# Fitting a helical minibinder to a CheW-like domain

A surface built from strands and loops poses an awkward chemical problem for a helical binder. This site, on a CheW-like domain protein from Tepidimonas, mixes valines and leucines with prolines, aromatic rings and a few charges. A binder has to bury the greasy parts without leaving polar groups stranded, away from both water and a hydrogen-bond partner.

Target sequence: MAALAEHPAQGPHGLTAFQADLARRLAAAVREPVRPGWMALSWRGVEVLLPLTDASEIVSPLPVQPLPHARPWVRGVAGVRGAVVALIDWVAALGLPPAGGAVGPDRPAPTHWLILAPATGLPLALCVDRLPGLRGPAPLTPAAAPAPWRKAWRDADGRVVPQMDAALIRDRIAPAGLHQPAWAPPPRTDHV

Starting binder, 63 residues: MSKKELIFKIEEYFYKLRERAGEETFKILFGNIDDLHEFLEKFSEEKLEKMLETFKKIEKLIR

Predicted complex (target, then binder):
Amino acid sequence: MAALAEHPAQGPHGLTAFQADLARRLAAAVREPVRPGWMALSWRGVEVLLPLTDASEIVSPLPVQPLPHARPWVRGVAGVRGAVVALIDWVAALGLPPAGGAVGPDRPAPTHWLILAPATGLPLALCVDRLPGLRGPAPLTPAAAPAPWRKAWRDADGRVVPQMDAALIRDRIAPAGLHQPAWAPPPRTDHV
Amino acid sequence: MSKKELIFKIEEYFYKLRERAGEETFKILFGNIDDLHEFLEKFSEEKLEKMLETFKKIEKLIR
């Protein structure tokens, strides 16, 4: 008897069909006006909660073009719907040690990319290897955030899960106010 | 293709990438580059050829 749960997003499934359904549910949730909630996601053993307002969609991995001499946590770039999106290893970018046993000789490639919402102004994608599901606000209570996090939440099991958000990414990973390049425009008719 | 020609074409791609991806993404990718021409001059012709091929692939992917 397959008495599957009515809430598969809460189960530890890990199947491709489950992840595709989660991606569709995320797309629907992002389109709804003013919807509180988070996407739980994991990369290299680090689990975080990402506010749904910062998420656009979850996609299967696309061909990534690595860039020579880009920052070491930059996995590369890809085209997504006509825009250039940079895939980042946000665990490395934050200077975090990978957690759990998934780090050692088995460093898996991302199973999915989480594309940040256009409203964040960050055309970035986050590496993801686990998608535990969506979280509502009711079971979460504020908790002290260990460095480098700014916010964290305590779930119903008493576990503390940090919040990843666009503000943290902007402040720690894509620092604003670094020197602007003083480049000449690309040569056209007069480039002397 | 000469080194000068490689640099010229790669500069066009850097500018195009910055315009398409935005300043924030560009800073994530490369950090701070004060002078793009001087930055590119430091690479060997072989590395510049690889960079150009990568940029061509990136442009193709964003169609």

In the starting model, the binder's second helix lay against target L67, V74, A86 and P123, and its E24 formed a salt bridge with target R170. The fourth helix met target Q65, L67, P68 and V77, while the first helix and a loop helped cover target W183.

Every structure and verdict here came from computation, and none from experiment. In each round, a script mutated the working design, meaning the best binder so far, and the variant was compared with it.

## Round 1: F14→Q + G31→L

F14→Q + G31→L was predicted to be neutral. Binder F14, in the first helix, had grazed target W183, and the loop residue G31 had grazed target R71. The variant could not be placed on the target with confidence, so the tie said little about either position. The starting binder remained the working design.

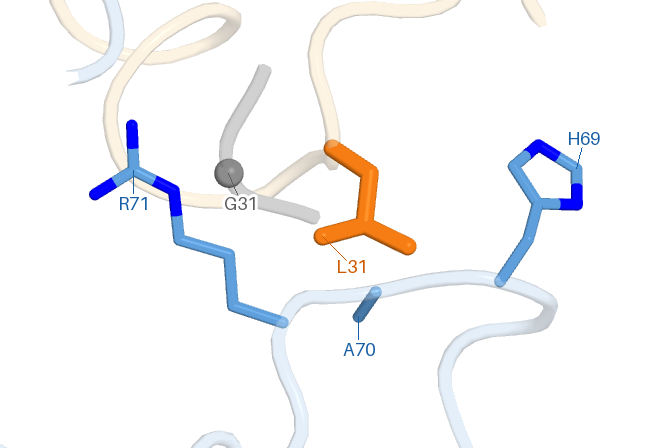
G31→L near target H69, A70 and R71, with the old side chain gray, the new one orange and target residues blue. Only one of the repeated predictions is pictured each time, with dashes for its possible hydrogen bonds; the discussion ignores those that don't recur across predictions.

## Round 2: F55→W + I58→V

F55→W + I58→V scored above the starting binder and became the working design. Both positions lie in the fourth helix. F55 had made no steady contact, whereas the larger tryptophan reached target L67. Valine at 58 kept target Q65 and L67 but gave up V77. Elsewhere, binder R20 met target V84, and binder K27 and I33 gained backbone hydrogen bonds to target R71 and W183, respectively.

Enlarging one side chain while trimming its neighbor may have seated the helix better, but neither mutation was tested alone.

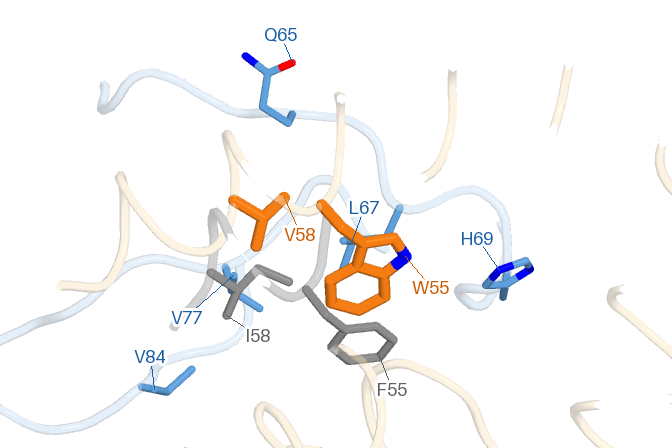
F55→W + I58→V with target Q65, L67, H69, V77 and V84.

## Round 3: I28→F

I28→F was predicted to be deleterious and was dropped. In the second helix, I28 had rested against target W73, L124 and A174 and made a backbone hydrogen bond to R71. Phenylalanine kept W73 and L124 and reached I88 and I173, but lost A174 and the hydrogen bond.

The whole binder shifted, separating its Y15 from target W183 and its R20 from target G82 and V84. The ring probably needed more room than the original pose allowed, so its new hydrophobic contacts came at the expense of others.

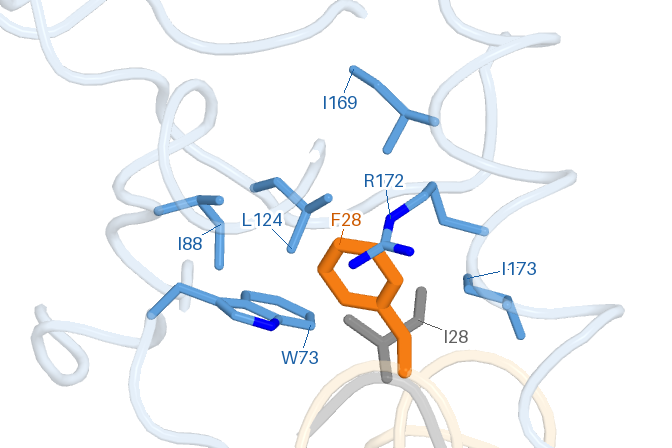
I28→F with target W73, I88, L124 and I173, the old binder overlaid on the new pose.

## Round 4: L61→I

L61→I was expected to help, and it was carried forward. Near the end of the fourth helix, leucine had touched target P63 and Q65. Isoleucine kept Q65 and exchanged P63 for the strand residues V77 and A78.

The two side chains are isomers, so this single mutation was a test of shape. Branching closer to the backbone apparently put nonpolar surface where the target strand could meet it.

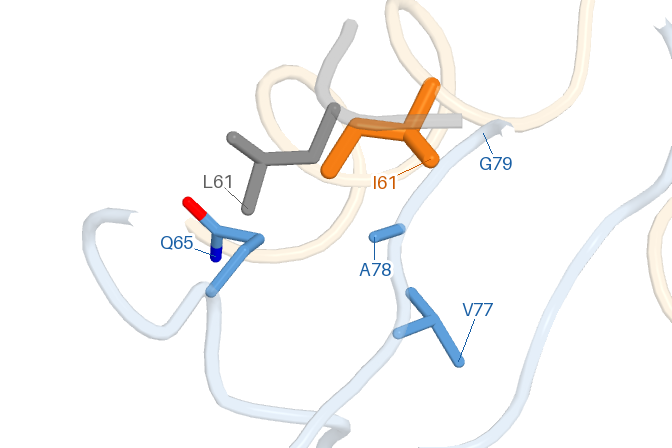
L61→I with target Q65, V77, A78 and G79, the old binder overlaid on the new pose.

## Round 5: K27→H + F30→S

K27→H + F30→S scored below the working design and was discarded. At position 27 in the second helix, histidine stayed against target L178, but lysine's hydrogen bond to that residue's backbone gave way to a backbone hydrogen bond with target R71. Binder F30 had covered target L67, H69 and A70, whereas serine offered only a hydrogen bond to H69.

Binder F14 and W55 moved into contact with target H69, and binder R20 lost its bond to target G82. Removing the ring's broad cover was a plausible cause of the decline, although K27→H may have contributed.

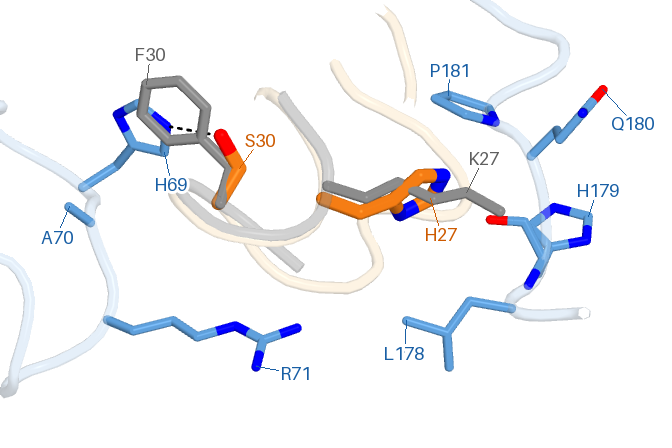
K27→H + F30→S with target H69, A70, R71 and L178.

## Round 6: A21→V + E45→D

A21→V + E45→D was predicted to be strongly beneficial, and both mutations entered the working design. By this stage A21, in the first helix, had no steady target contact. Valine's extra methyl groups reached target V84 and P123. Position 45, in the fourth helix, made no steady contact with either acidic side chain.

Nearby, binder E24 settled against target L122 and R170. Binder L29 and W55 lost target L67, and binder Y15 lost target W183. Filling a small hydrophobic gap at 21 was the likeliest source of the gain, though the pairing left that an inference.

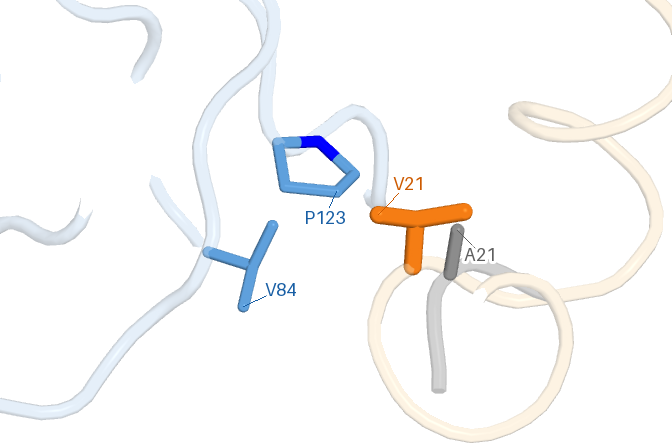
A21→V with target V84 and P123.

## Round 7: K3→R + D34→P

K3→R + D34→P scored about level with the working design and was not kept. Position 3, in the first helix, had no steady contact before or after. In the binder loop, D34 had brushed target Q180 and A182, and proline sat more firmly against A182. That added contact brought no evident net benefit.

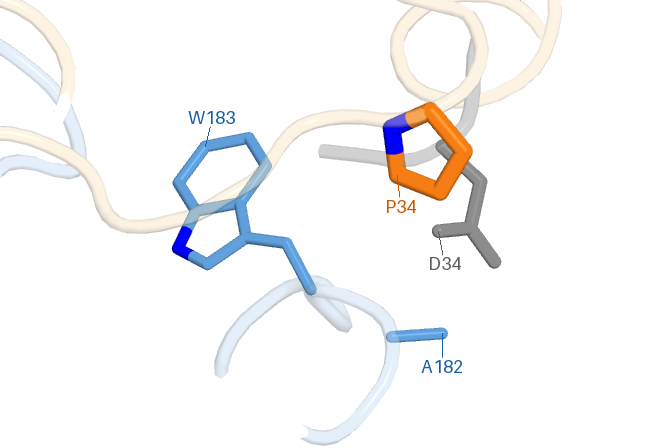
D34→P with target A182 and W183, the old binder overlaid on the new pose.

## Round 8: R18→K + K47→E

The prediction for R18→K + K47→E was neutral, leaving the working design unchanged. R18, in the first helix, had touched target W183 at the start but no longer held a steady contact, and lysine made none either. Position 47 in the fourth helix was also uninvolved, which probably explained why a charge reversal there was tolerated.

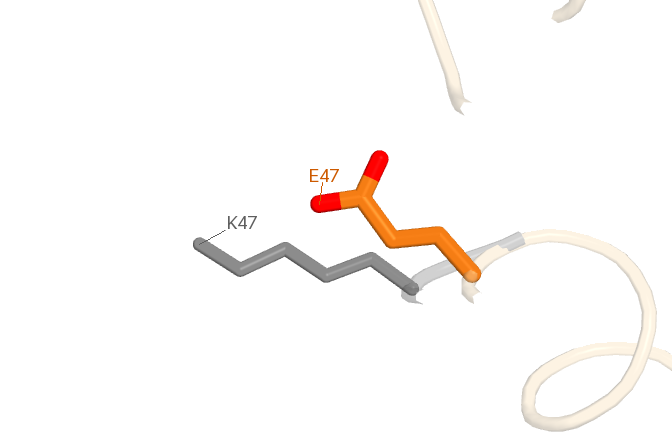
K47→E, with no target residue close enough to be drawn.

## Round 9: L29→W + D35→F

L29→W + D35→F was far inferior by the score and was rejected. L29, in the second helix, had nestled against target V74 and A86, with a backbone-to-backbone hydrogen bond to R71. Tryptophan kept that bond and A86, lost V74, and spread over L67, V77, V84, V85 and P123, also hydrogen bonding to the P123 backbone. In the binder loop, F35 reached target A182, where aspartate had made no steady contact.

The binder moved, however. Its W55 regained target L67, but its L17 lost that residue and its R20 lost target G82 and V84. The bulky indole may have pried the interface out of register, though F35 could share the blame. A side chain can gain contacts while the complex as a whole fares worse.

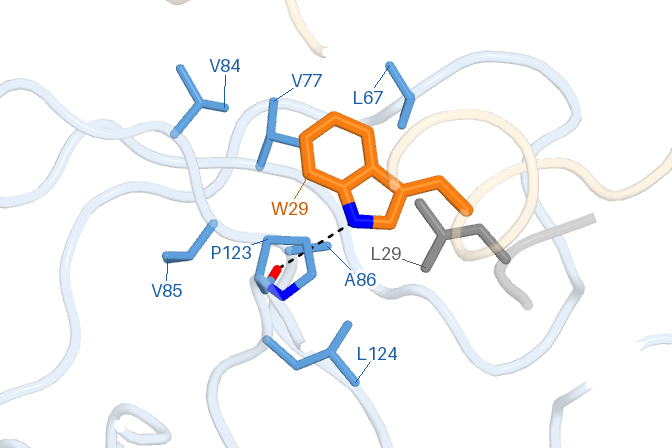
L29→W with target L67, V77, V84, V85, A86 and P123.

## Round 10: I62→M

I62→M was predicted to be harmless, but offered no gain and was left out. At the end of the fourth helix, both side chains leaned on target V84. This spot seemed to accept a flexible hydrophobic chain as readily as a branched one.

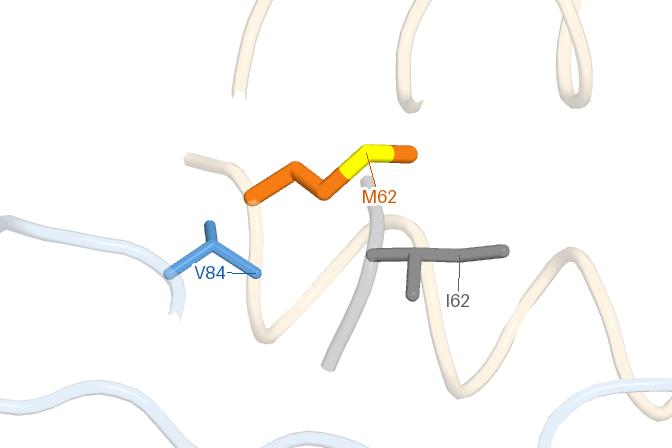
I62→M with target V84.

## Round 11: R20→K + L52→Y

R20→K + L52→Y came out roughly even by the score, so the working design stood. In the first helix, R20 had lain against target V84 and hydrogen bonded to the backbone of G82. Lysine retained neither interaction, while position 52 in the fourth helix had no steady contact in either form.

The tie suggested that R20's contacts were dispensable, and that their loss alone was unlikely to explain the earlier declines.

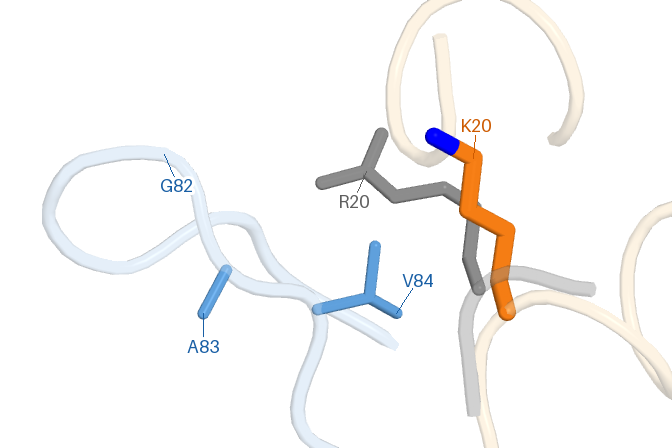
R20→K with target G82, A83 and V84.

## Round 12: F30→I

F30→I was expected to hurt and was not adopted. Isoleucine preserved the contacts with target L67 and A70 but lost H69. Binder L29 and W55 regained target L67, while binder V21 lost target P123, and binder I28 lost target A174 and its hydrogen bond to R71.

This mutation stood alone, and it showed that simply staying hydrophobic at 30 was not enough. Together with the serine variant, it suggested that a flat ring suited this target loop and helped keep neighboring binder residues in place.

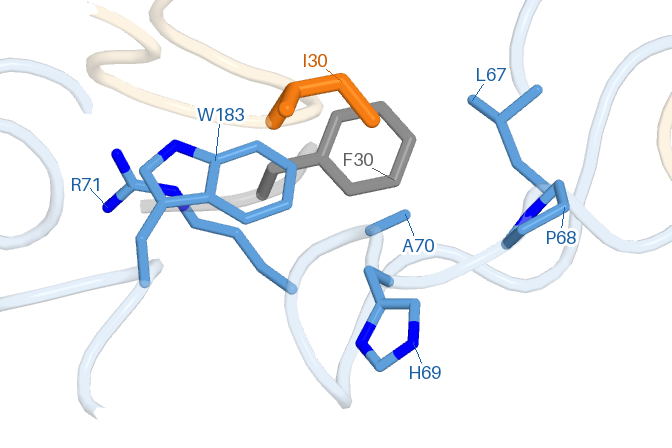
F30→I with target L67, H69, A70 and R71.

## Round 13: D34→P

On its own, D34→P was predicted to be neutral and was set aside. Aspartate's light contact with target Q180 and A182 became an equally light one with W183. The firmer A182 contact from round 7 did not recur, a reason to be cautious about contacts at this edge.

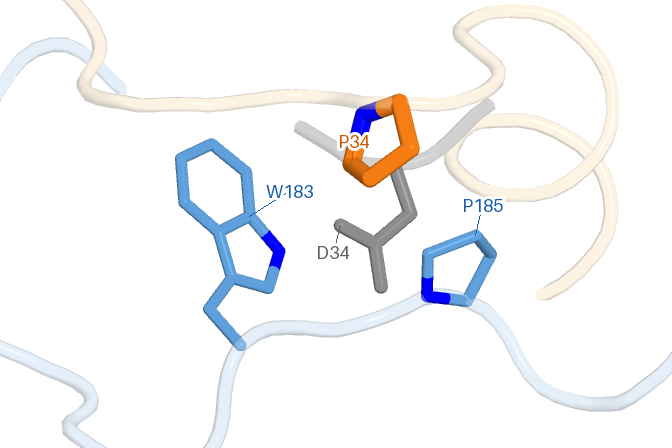
D34→P with target W183 and P185, the old binder overlaid on the new pose.

## Round 14: N32→L + D34→T

N32→L + D34→T scored neither clearly above nor below the working design, which was retained. Binder N32 had skimmed the target loop from G177 to W183, whereas leucine settled against Q180. Threonine at 34 lost aspartate's faint contacts. These two binder loop positions appeared fairly indifferent to side-chain chemistry.

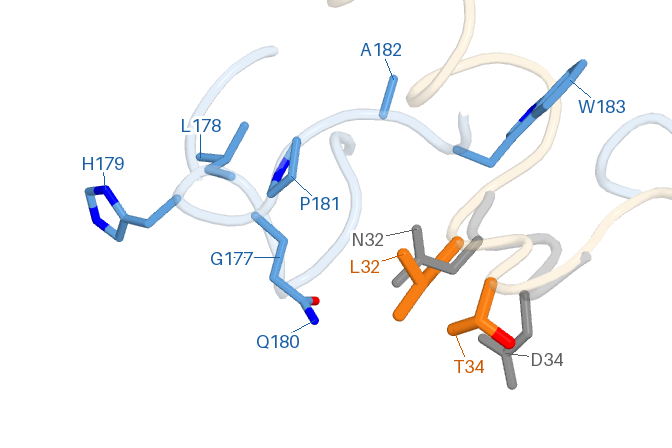
N32→L + D34→T beside the target loop from G177 to W183.

## Round 15: R18→Y + L36→P

R18→Y + L36→P was predicted to be harmful, and neither mutation was kept. Tyrosine at 18, like arginine, found no steady partner. L36, in the third helix, had rested on target W183, and proline lost that contact. New contacts from binder K27 and N32 to target P175, and from binder W55 to target L67, did not compensate.

Proline lacks the backbone NH used in helical hydrogen bonds, so it may have distorted the helix as well as uncovering W183. That made it the likelier cause, though it was never isolated.

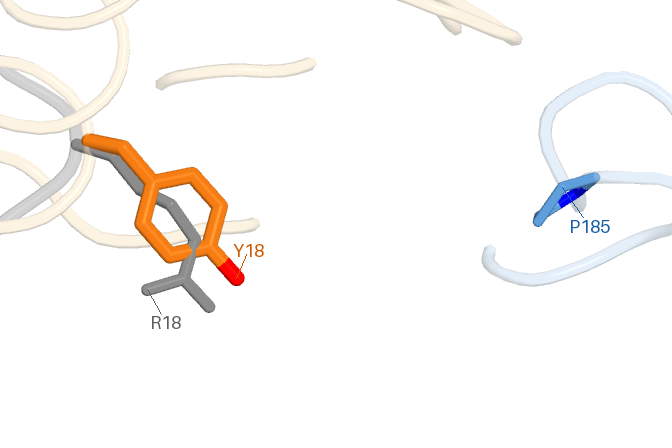
R18→Y near target P185.

## Round 16: I33→V

I33→V was expected neither to help nor to hurt, and isoleucine stayed. Both versions of this binder loop residue touched target W183, so the shorter branched side chain apparently covered enough of the ring.

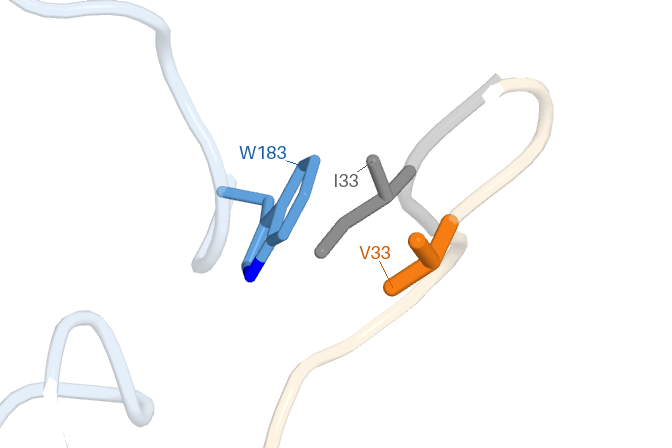
I33→V with target W183, the old binder overlaid on the new pose.

## Round 17: R18→K

R18→K alone was predicted to be neutral and was not carried forward. Neither side chain made steady contact with the target, and the positive charge was preserved, consistent with the tie in round 8.

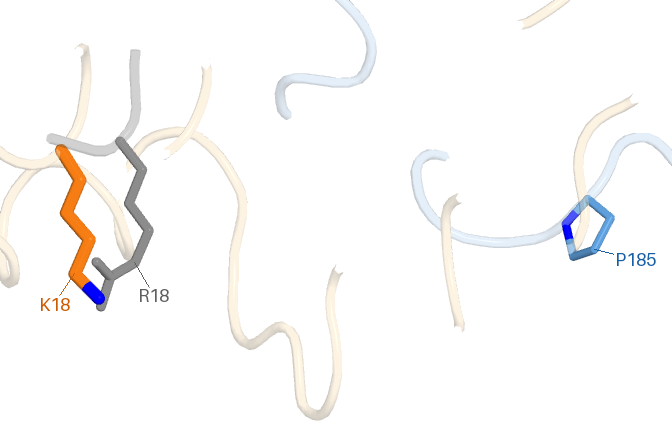
R18→K near target P185.

## The final design

The best design was the one from round 6, carrying A21→V + E45→D + F55→W + I58→V + L61→I. It scored far above the starting binder, and its interface was predicted with confidence.

Final binder: MSKKELIFKIEEYFYKLRERVGEETFKILFGNIDDLHEFLEKFSDEKLEKMLETWKKVEKIIR

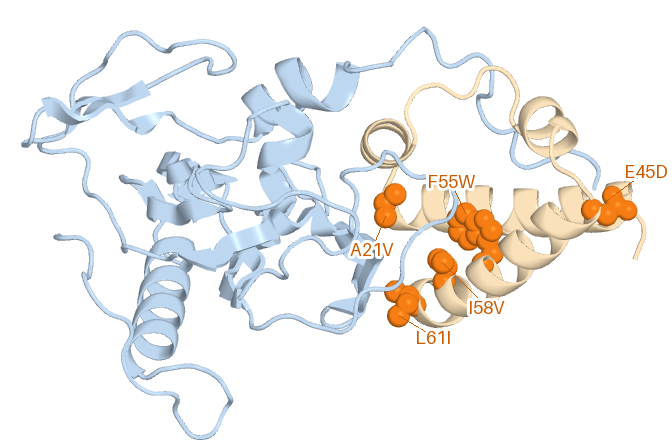
The final complex, with the target pale blue, the binder pale orange and side chains that differ from the start shown as orange spheres.

## What this target wants from a binder

The predictions favored closely fitted hydrophobic side chains along the target's strands and neighboring loops. In the binder's first helix, that meant valine at 21 against target V84 and P123. In the second, it meant isoleucine at 28 against target W73 and A174, leucine at 29 against V74 and A86, and phenylalanine at 30 across L67, H69 and A70. Backbone hydrogen bonds from binder 28 and 29 to target R71 accompanied this packing, as did the salt bridge from binder E24 to target R170, whose importance went untested.

In the fourth helix, the predictions favored isoleucine at 61 for target V77 and A78. W55 and V58 were favored as a pair, ending up against target P68 and against Q65 and L67, respectively. Binder 62 accepted isoleucine or methionine beside target V84. Target W183 was covered by leucine at binder 36 and either isoleucine or valine at 33.

The modelled results argued against large aromatics at binder 28 and 29, against removing the ring at 30, and against proline at 36, with the clearest evidence from the single mutations at 28 and 30. The substitutions tried at peripheral positions such as 3, 34 and 47 made little difference. Overall, the predictions favored filling small gaps while preserving the binder's pose.